# Mutating a nanobody against UPF0235 protein EU538_03895

The target is UPF0235 protein EU538_03895, from a Thorarchaeota archaeon: MIDEAIWKGDAGTFVRVVVKTQSREEELIAGVLPRFVEINLHSPARKGKANKELLKRFSDVVGCMMSEIAIASGHKSPEKILLIAGRDAEEIREILLENV

The starting binder is a nanobody, numbered sequentially along its chain: QVQLQESGGGLVQAGGSLRLSCAASERNDNLSLMGWFRQGPGKEREFAAAISWSEGDTYYADSVKGRFTISRDNDKNTVYLQMNSLKPDDTAVYYCAAIVEVRLPGSPFLPIYDYWGQGTQVTVSS

Every structure and binding outcome here is a computational estimate, and none has been measured.

1. The binder's Y59, in CDR2, rests on target A70, while in CDR3 its L104 grazes target M1 and its F109 lies against target R16 and R35. Does it bind better with Y59->L, L104->A and F109->H together? No, predicted binding is worse, and the starting sequence remains the working design. The mutant cannot be placed on the target with confidence, so there are no new contacts to interpret, and no single mutation can take the blame.

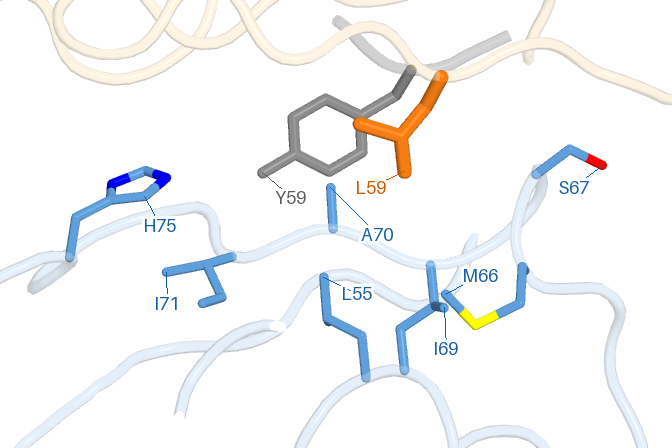
Y59->L is shown with the old side chain in gray, the new one in orange and target residues, including A70, I71 and H75, in blue. Dashes in these pictures mark polar contacts in a single prediction; the description keeps to bonds found in a majority of the models.

2. P111, in the binder's CDR3, has no lasting contact with the target. Can you tell me whether P111->R affects binding? It seems to: predicted binding improves greatly, and this becomes the working design. R111 lies against target I2 and forms a salt bridge with target D3, while binder E55 picks up target K76. A long, positive side chain probably suits this end of the target, where hydrophobic and acidic residues sit side by side.

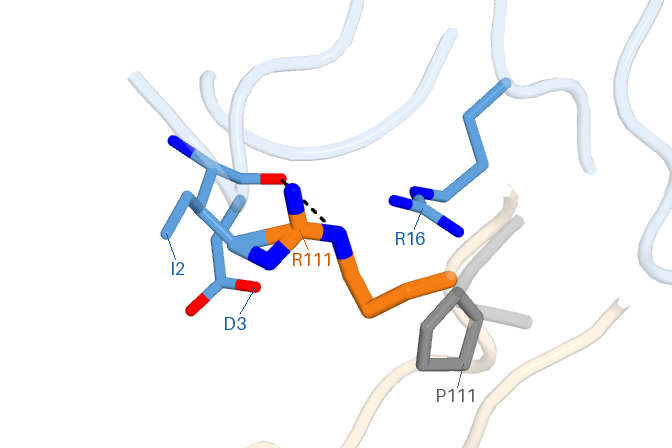
P111->R is shown with target I2, D3 and R16.

3. The binder's I99, also in CDR3, touches target F14. How would you rate I99->F: does it help, hurt or make no difference? It helps in the prediction, and we keep it. F99 still meets target F14 and also reaches A11 and L83, suggesting that the larger ring fills a hydrophobic patch more fully. Elsewhere, binder D57 gains target H75, binder L104 gains target I2, and binder I112 trades target W7 for A72.

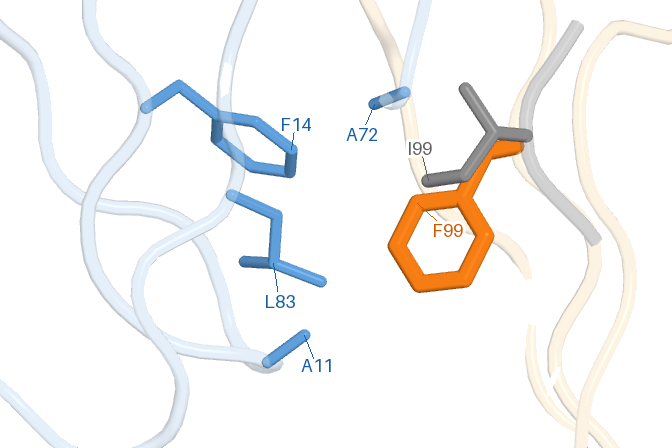
I99->F is shown with target A11, F14, A72 and L83.

4. Y113, in the binder's CDR3, only brushes target I2. After Y113->N, does binding go down? No, it is predicted to stay about level, and the working design keeps its tyrosine. N113 finds no steady partner. Hydrogen bonds from binder R45 and D114 to the target backbone around D10 disappear, at no evident cost. The tyrosine ring seems to contribute little.

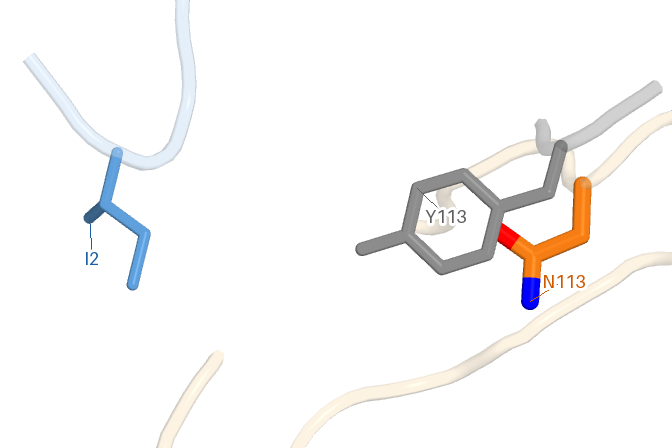
Y113->N is shown with target I2.

5. The binder's L104 now sits against target I2. Is binding better with L104->I? Yes, modelled binding is better, and I104 joins the working design. It retains target I2 and adds D3. Isoleucine is the same size as leucine but branches closer to the backbone, so the gain plausibly comes from a better match of shape.

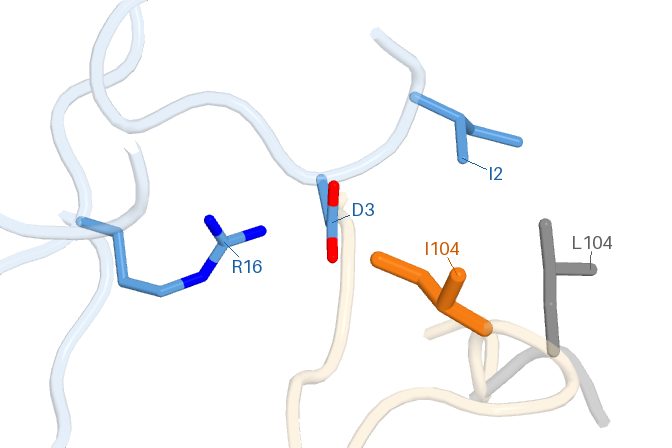
L104->I is shown with target I2, D3 and R16.

6. E101, in the binder's CDR3, leans on target S73 and hydrogen-bonds to it. Would you say E101->A affects binding? It doesn't appear to in the prediction, so E101 stays. Alanine hardly reaches target S73, while binder R111 gains a salt bridge with target E4. Either that bridge compensates, or the original hydrogen bond is worth little more than the bonds both partners could make with water.

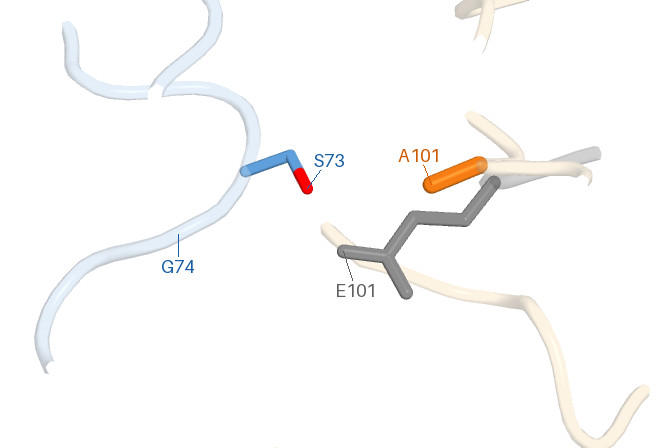
E101->A is shown with target S73 and G74.

7. The binder's S54, in CDR2, makes no consistent contact with the target. Is S54->D helpful, harmful or neutral? Its computed effect is roughly neutral, and we leave it behind. D54 makes no consistent contact either, so the added charge presumably has nothing near enough to attract or repel strongly.

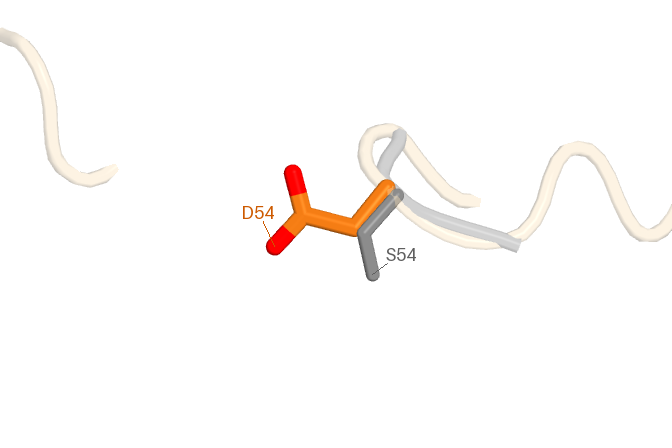
S54->D is shown with no target residue close enough to draw.

8. D114, in the binder's CDR3, hydrogen-bonds to the backbone of target D10 and A11, but it also presses against D10, close to that residue's own negative charge. Does binding drop after D114->S? Yes, predicted binding drops, and D114 stays. Serine only skims target D10. Binder Y59 also loses its hydrogen bond to the backbone of target I71, and binder I104 loses target D3, although binder F47 gains target S67. In this design, the lost contacts may outweigh any relief from charge repulsion.

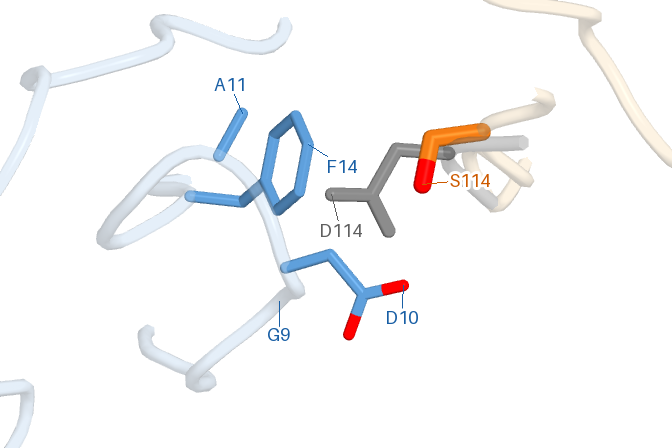
D114->S is shown with target G9, D10, A11 and F14.

9. The binder's F99 covers target A11, F14 and L83. Does the nanobody bind better if we go back with F99->I? No, it is predicted to bind worse, so we keep F99. Isoleucine touches target F14 and A72 but gives up A11 and L83. Binder I104 loses target I2 and D3, and binder Y59 loses its bond to target I71. A hydrogen bond from binder E101 to the backbone of target G74 and a salt bridge from binder R111 to target D3 evidently do not compensate. Again, the ring seems the better fit.

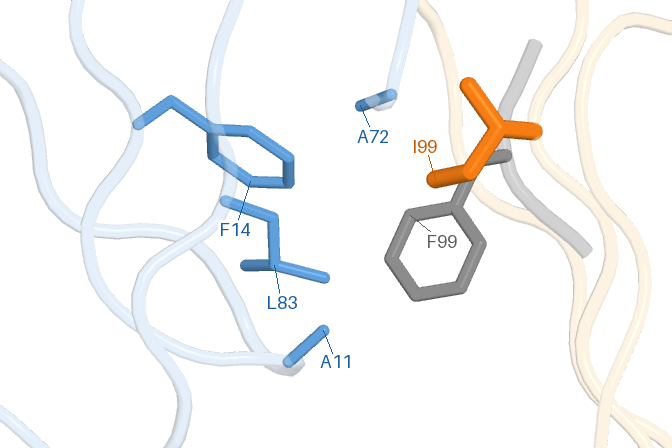
F99->I is shown with target A11, F14, A72 and L83.

10. Consider binder Y113 again, still just grazing target I2. Can you tell whether Y113->I changes binding? Apparently not: the prediction is about the same, and the working design stands. I113 has no stable contact with the target. Since a polar and a hydrophobic replacement fare alike, this side chain probably lies at the margin of the interface.

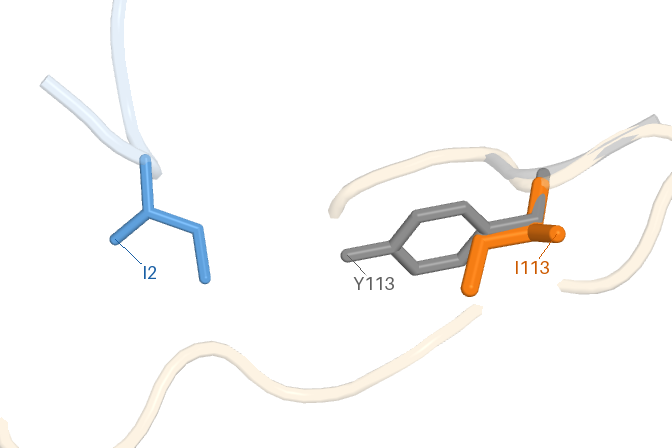
Y113->I is shown with target I2.

11. The binder's R111 now lies along target I2 and W7 and hydrogen-bonds to the backbone of I2. What is your rating of R111->P: helps, hurts or neutral? It hurts predicted binding badly, and R111 stays. Proline makes only glancing contact with target R16. Binder I104 also loses target I2 and D3, and binder I112 loses target S73. Arginine may therefore both grip the target and help hold the surrounding loop against it.

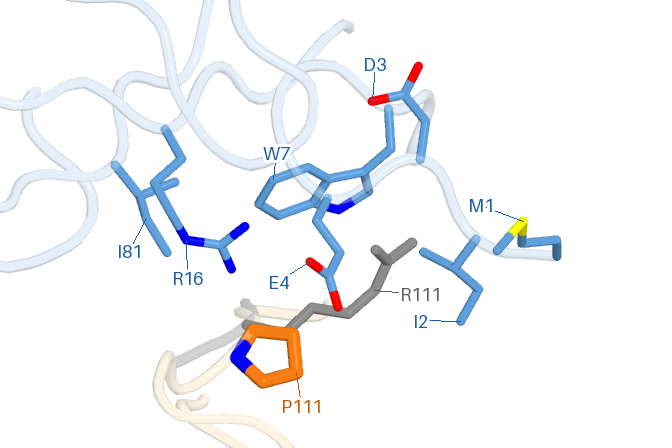
R111->P is shown with target residues including I2, D3, W7 and R16.

12. Next door in CDR3, binder I112 nestles among target F14, A72, S73 and I81. After I112->F, does binding fall? Yes, predicted binding falls steeply, and we keep I112. Phenylalanine touches the same target residues, but binder E55 loses target H75, binder F99 loses target L83, and binder Y59 loses its bond to target I71. A likely reading is that the site is already full, so extra bulk pushes other parts of the binder out of position.

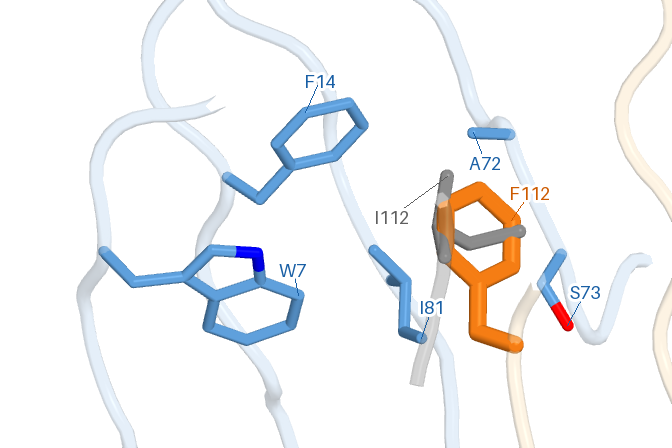
I112->F is shown with target W7, F14, A72, S73 and I81.

13. The binder's E55, in CDR2, touches target H75 and forms a salt bridge with target K76. Its Y113 brushes target I2, and its D114 bonds to the backbone of target D10 and A11. Is binding better with E55->D, Y113->E and D114->T together? Yes, computed binding is better, and all three enter the working design. D55 keeps only target H75, E113 has no steady partner, and T114 just grazes target F14. Binder S52 gains a hydrogen bond to target H75 and binder S107 meets target D3, while binder I112 loses target S73. Removing the negative charge beside target D10 might help, but serine removes it too and fares worse. The contacts do not settle the reason, and no one mutation can be credited.

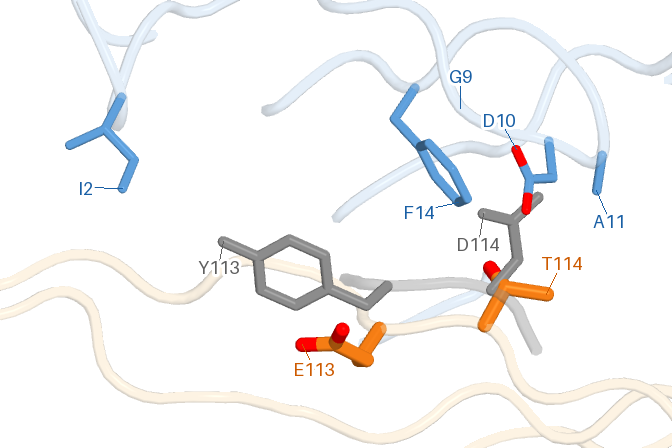
D114->T and Y113->E are shown with target I2, G9, D10, A11 and F14.

14. Binder R111 now has a salt bridge with target E4, alongside its contacts with target I2 and W7. Do you think R111->L affects binding? It seems to: modelled binding weakens, so arginine stays. Leucine still touches target I2 but loses W7, the backbone hydrogen bond and the salt bridge. Binder I104 lets go of target I2 and D3, and binder S107 loses a hydrogen bond to that same D3. Hydrophobic contact apparently supplies only part of what arginine offers.

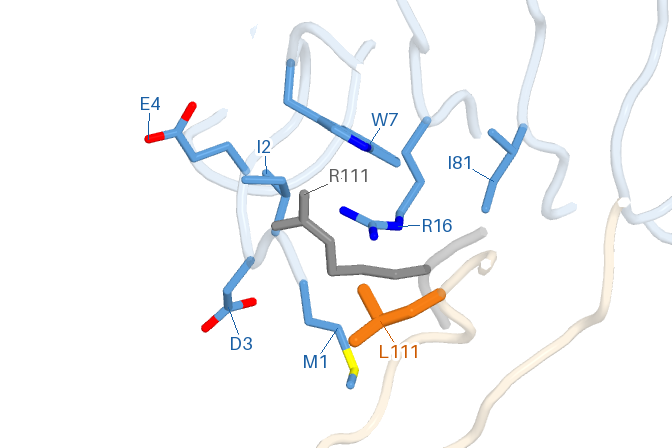
R111->L is shown with target residues including I2, D3, E4 and W7.

15. L33, in the binder's CDR1, rests against target A72. Does L33->F help, hurt or leave things as they are? It hurts, by a large predicted margin, and L33 stays. F33 touches target I71 as well as A72, so the contacts alone do not explain the loss. The rigid ring may be too bulky to sit comfortably against this strand of the target.

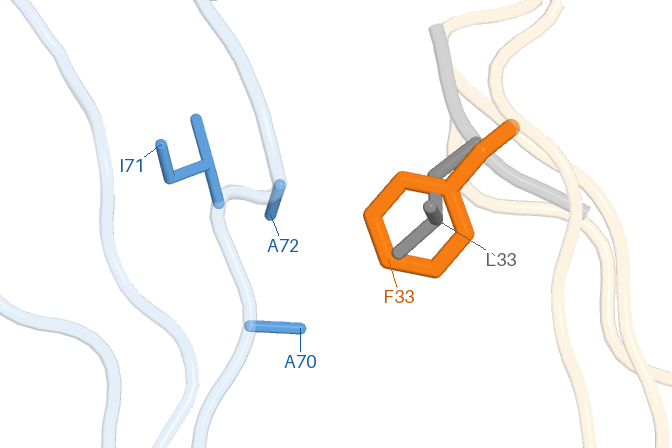
L33->F is shown with target A70, I71 and A72.

16. The binder's D55 sits against target H75. After D55->N, does binding decline? No, it is expected to hold about level, and the working design keeps D55. Asparagine has nearly the same shape and makes the same contact, which suggests that a negative charge is not needed here.

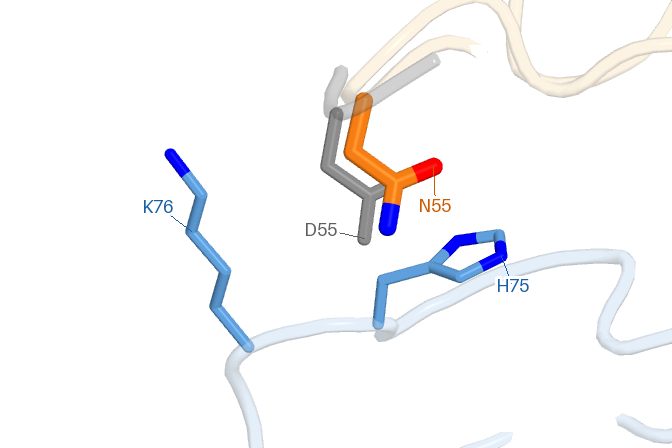
D55->N is shown with target H75 and K76.

17. Binder R111 still engages target I2, E4 and W7. With positions 55, 113 and 114 now changed, does the nanobody bind better with R111->P? No, predicted binding is again far worse, and R111 stays. Proline scarcely reaches target R16, and binder I104 and S107 lose the same contacts as with leucine at 111. Proline probably costs more than leucine because it also forfeits target I2 and constrains the loop's backbone.

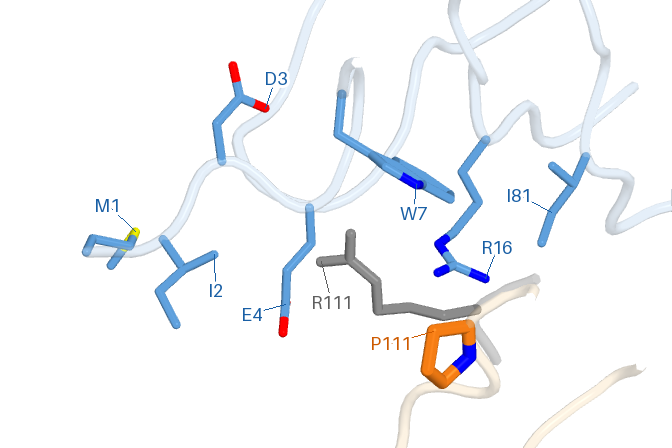
R111->P is shown with target residues including I2, E4, W7 and R16.

The best design overall is design 13, which carries E55->D, I99->F, L104->I, P111->R, Y113->E and D114->T relative to the start. Its interface is modelled with confidence, and it is predicted to bind far better than the starting nanobody.

Its sequence is: QVQLQESGGGLVQAGGSLRLSCAASERNDNLSLMGWFRQGPGKEREFAAAISWSDGDTYYADSVKGRFTISRDNDKNTVYLQMNSLKPDDTAVYYCAAFVEVRIPGSPFLRIETYWGQGTQVTVSS

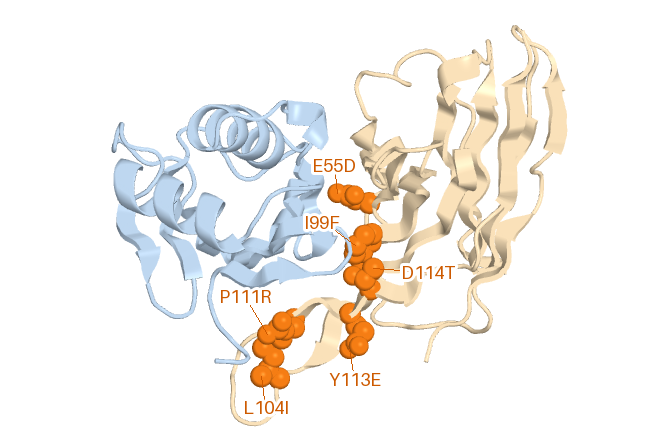
The whole final complex is shown with the target in pale blue, the binder in pale orange and the side chains that differ from the start as orange spheres.

So what does this target want from a binder? The predictions favor an interface carried largely by CDR3. Above all, they favor arginine at binder position 111, which combines contact with target I2 and W7, a backbone hydrogen bond and a positive charge near acidic D3 and E4. They prefer isoleucine to leucine at 104, against target I2 and D3, and phenylalanine to isoleucine at 99, across target A11, F14 and L83.

At binder positions 112 and 33, both beside target A72, they favor the aliphatic isoleucine and leucine. Binder Y59 and F109 also sit in the interface and are reasonable to keep, though neither is tested alone. Binder positions 54, 55, 101 and 113 tolerate the replacements tried. Position 114 calls for care, since serine alone weakens predicted binding and threonine is favored only as part of a combined change.

What the predictions disfavor most is proline at 111 or phenylalanine at 112 or 33, with leucine at 111 a lesser loss. They reward an added aromatic ring only where the target appears to have room for it.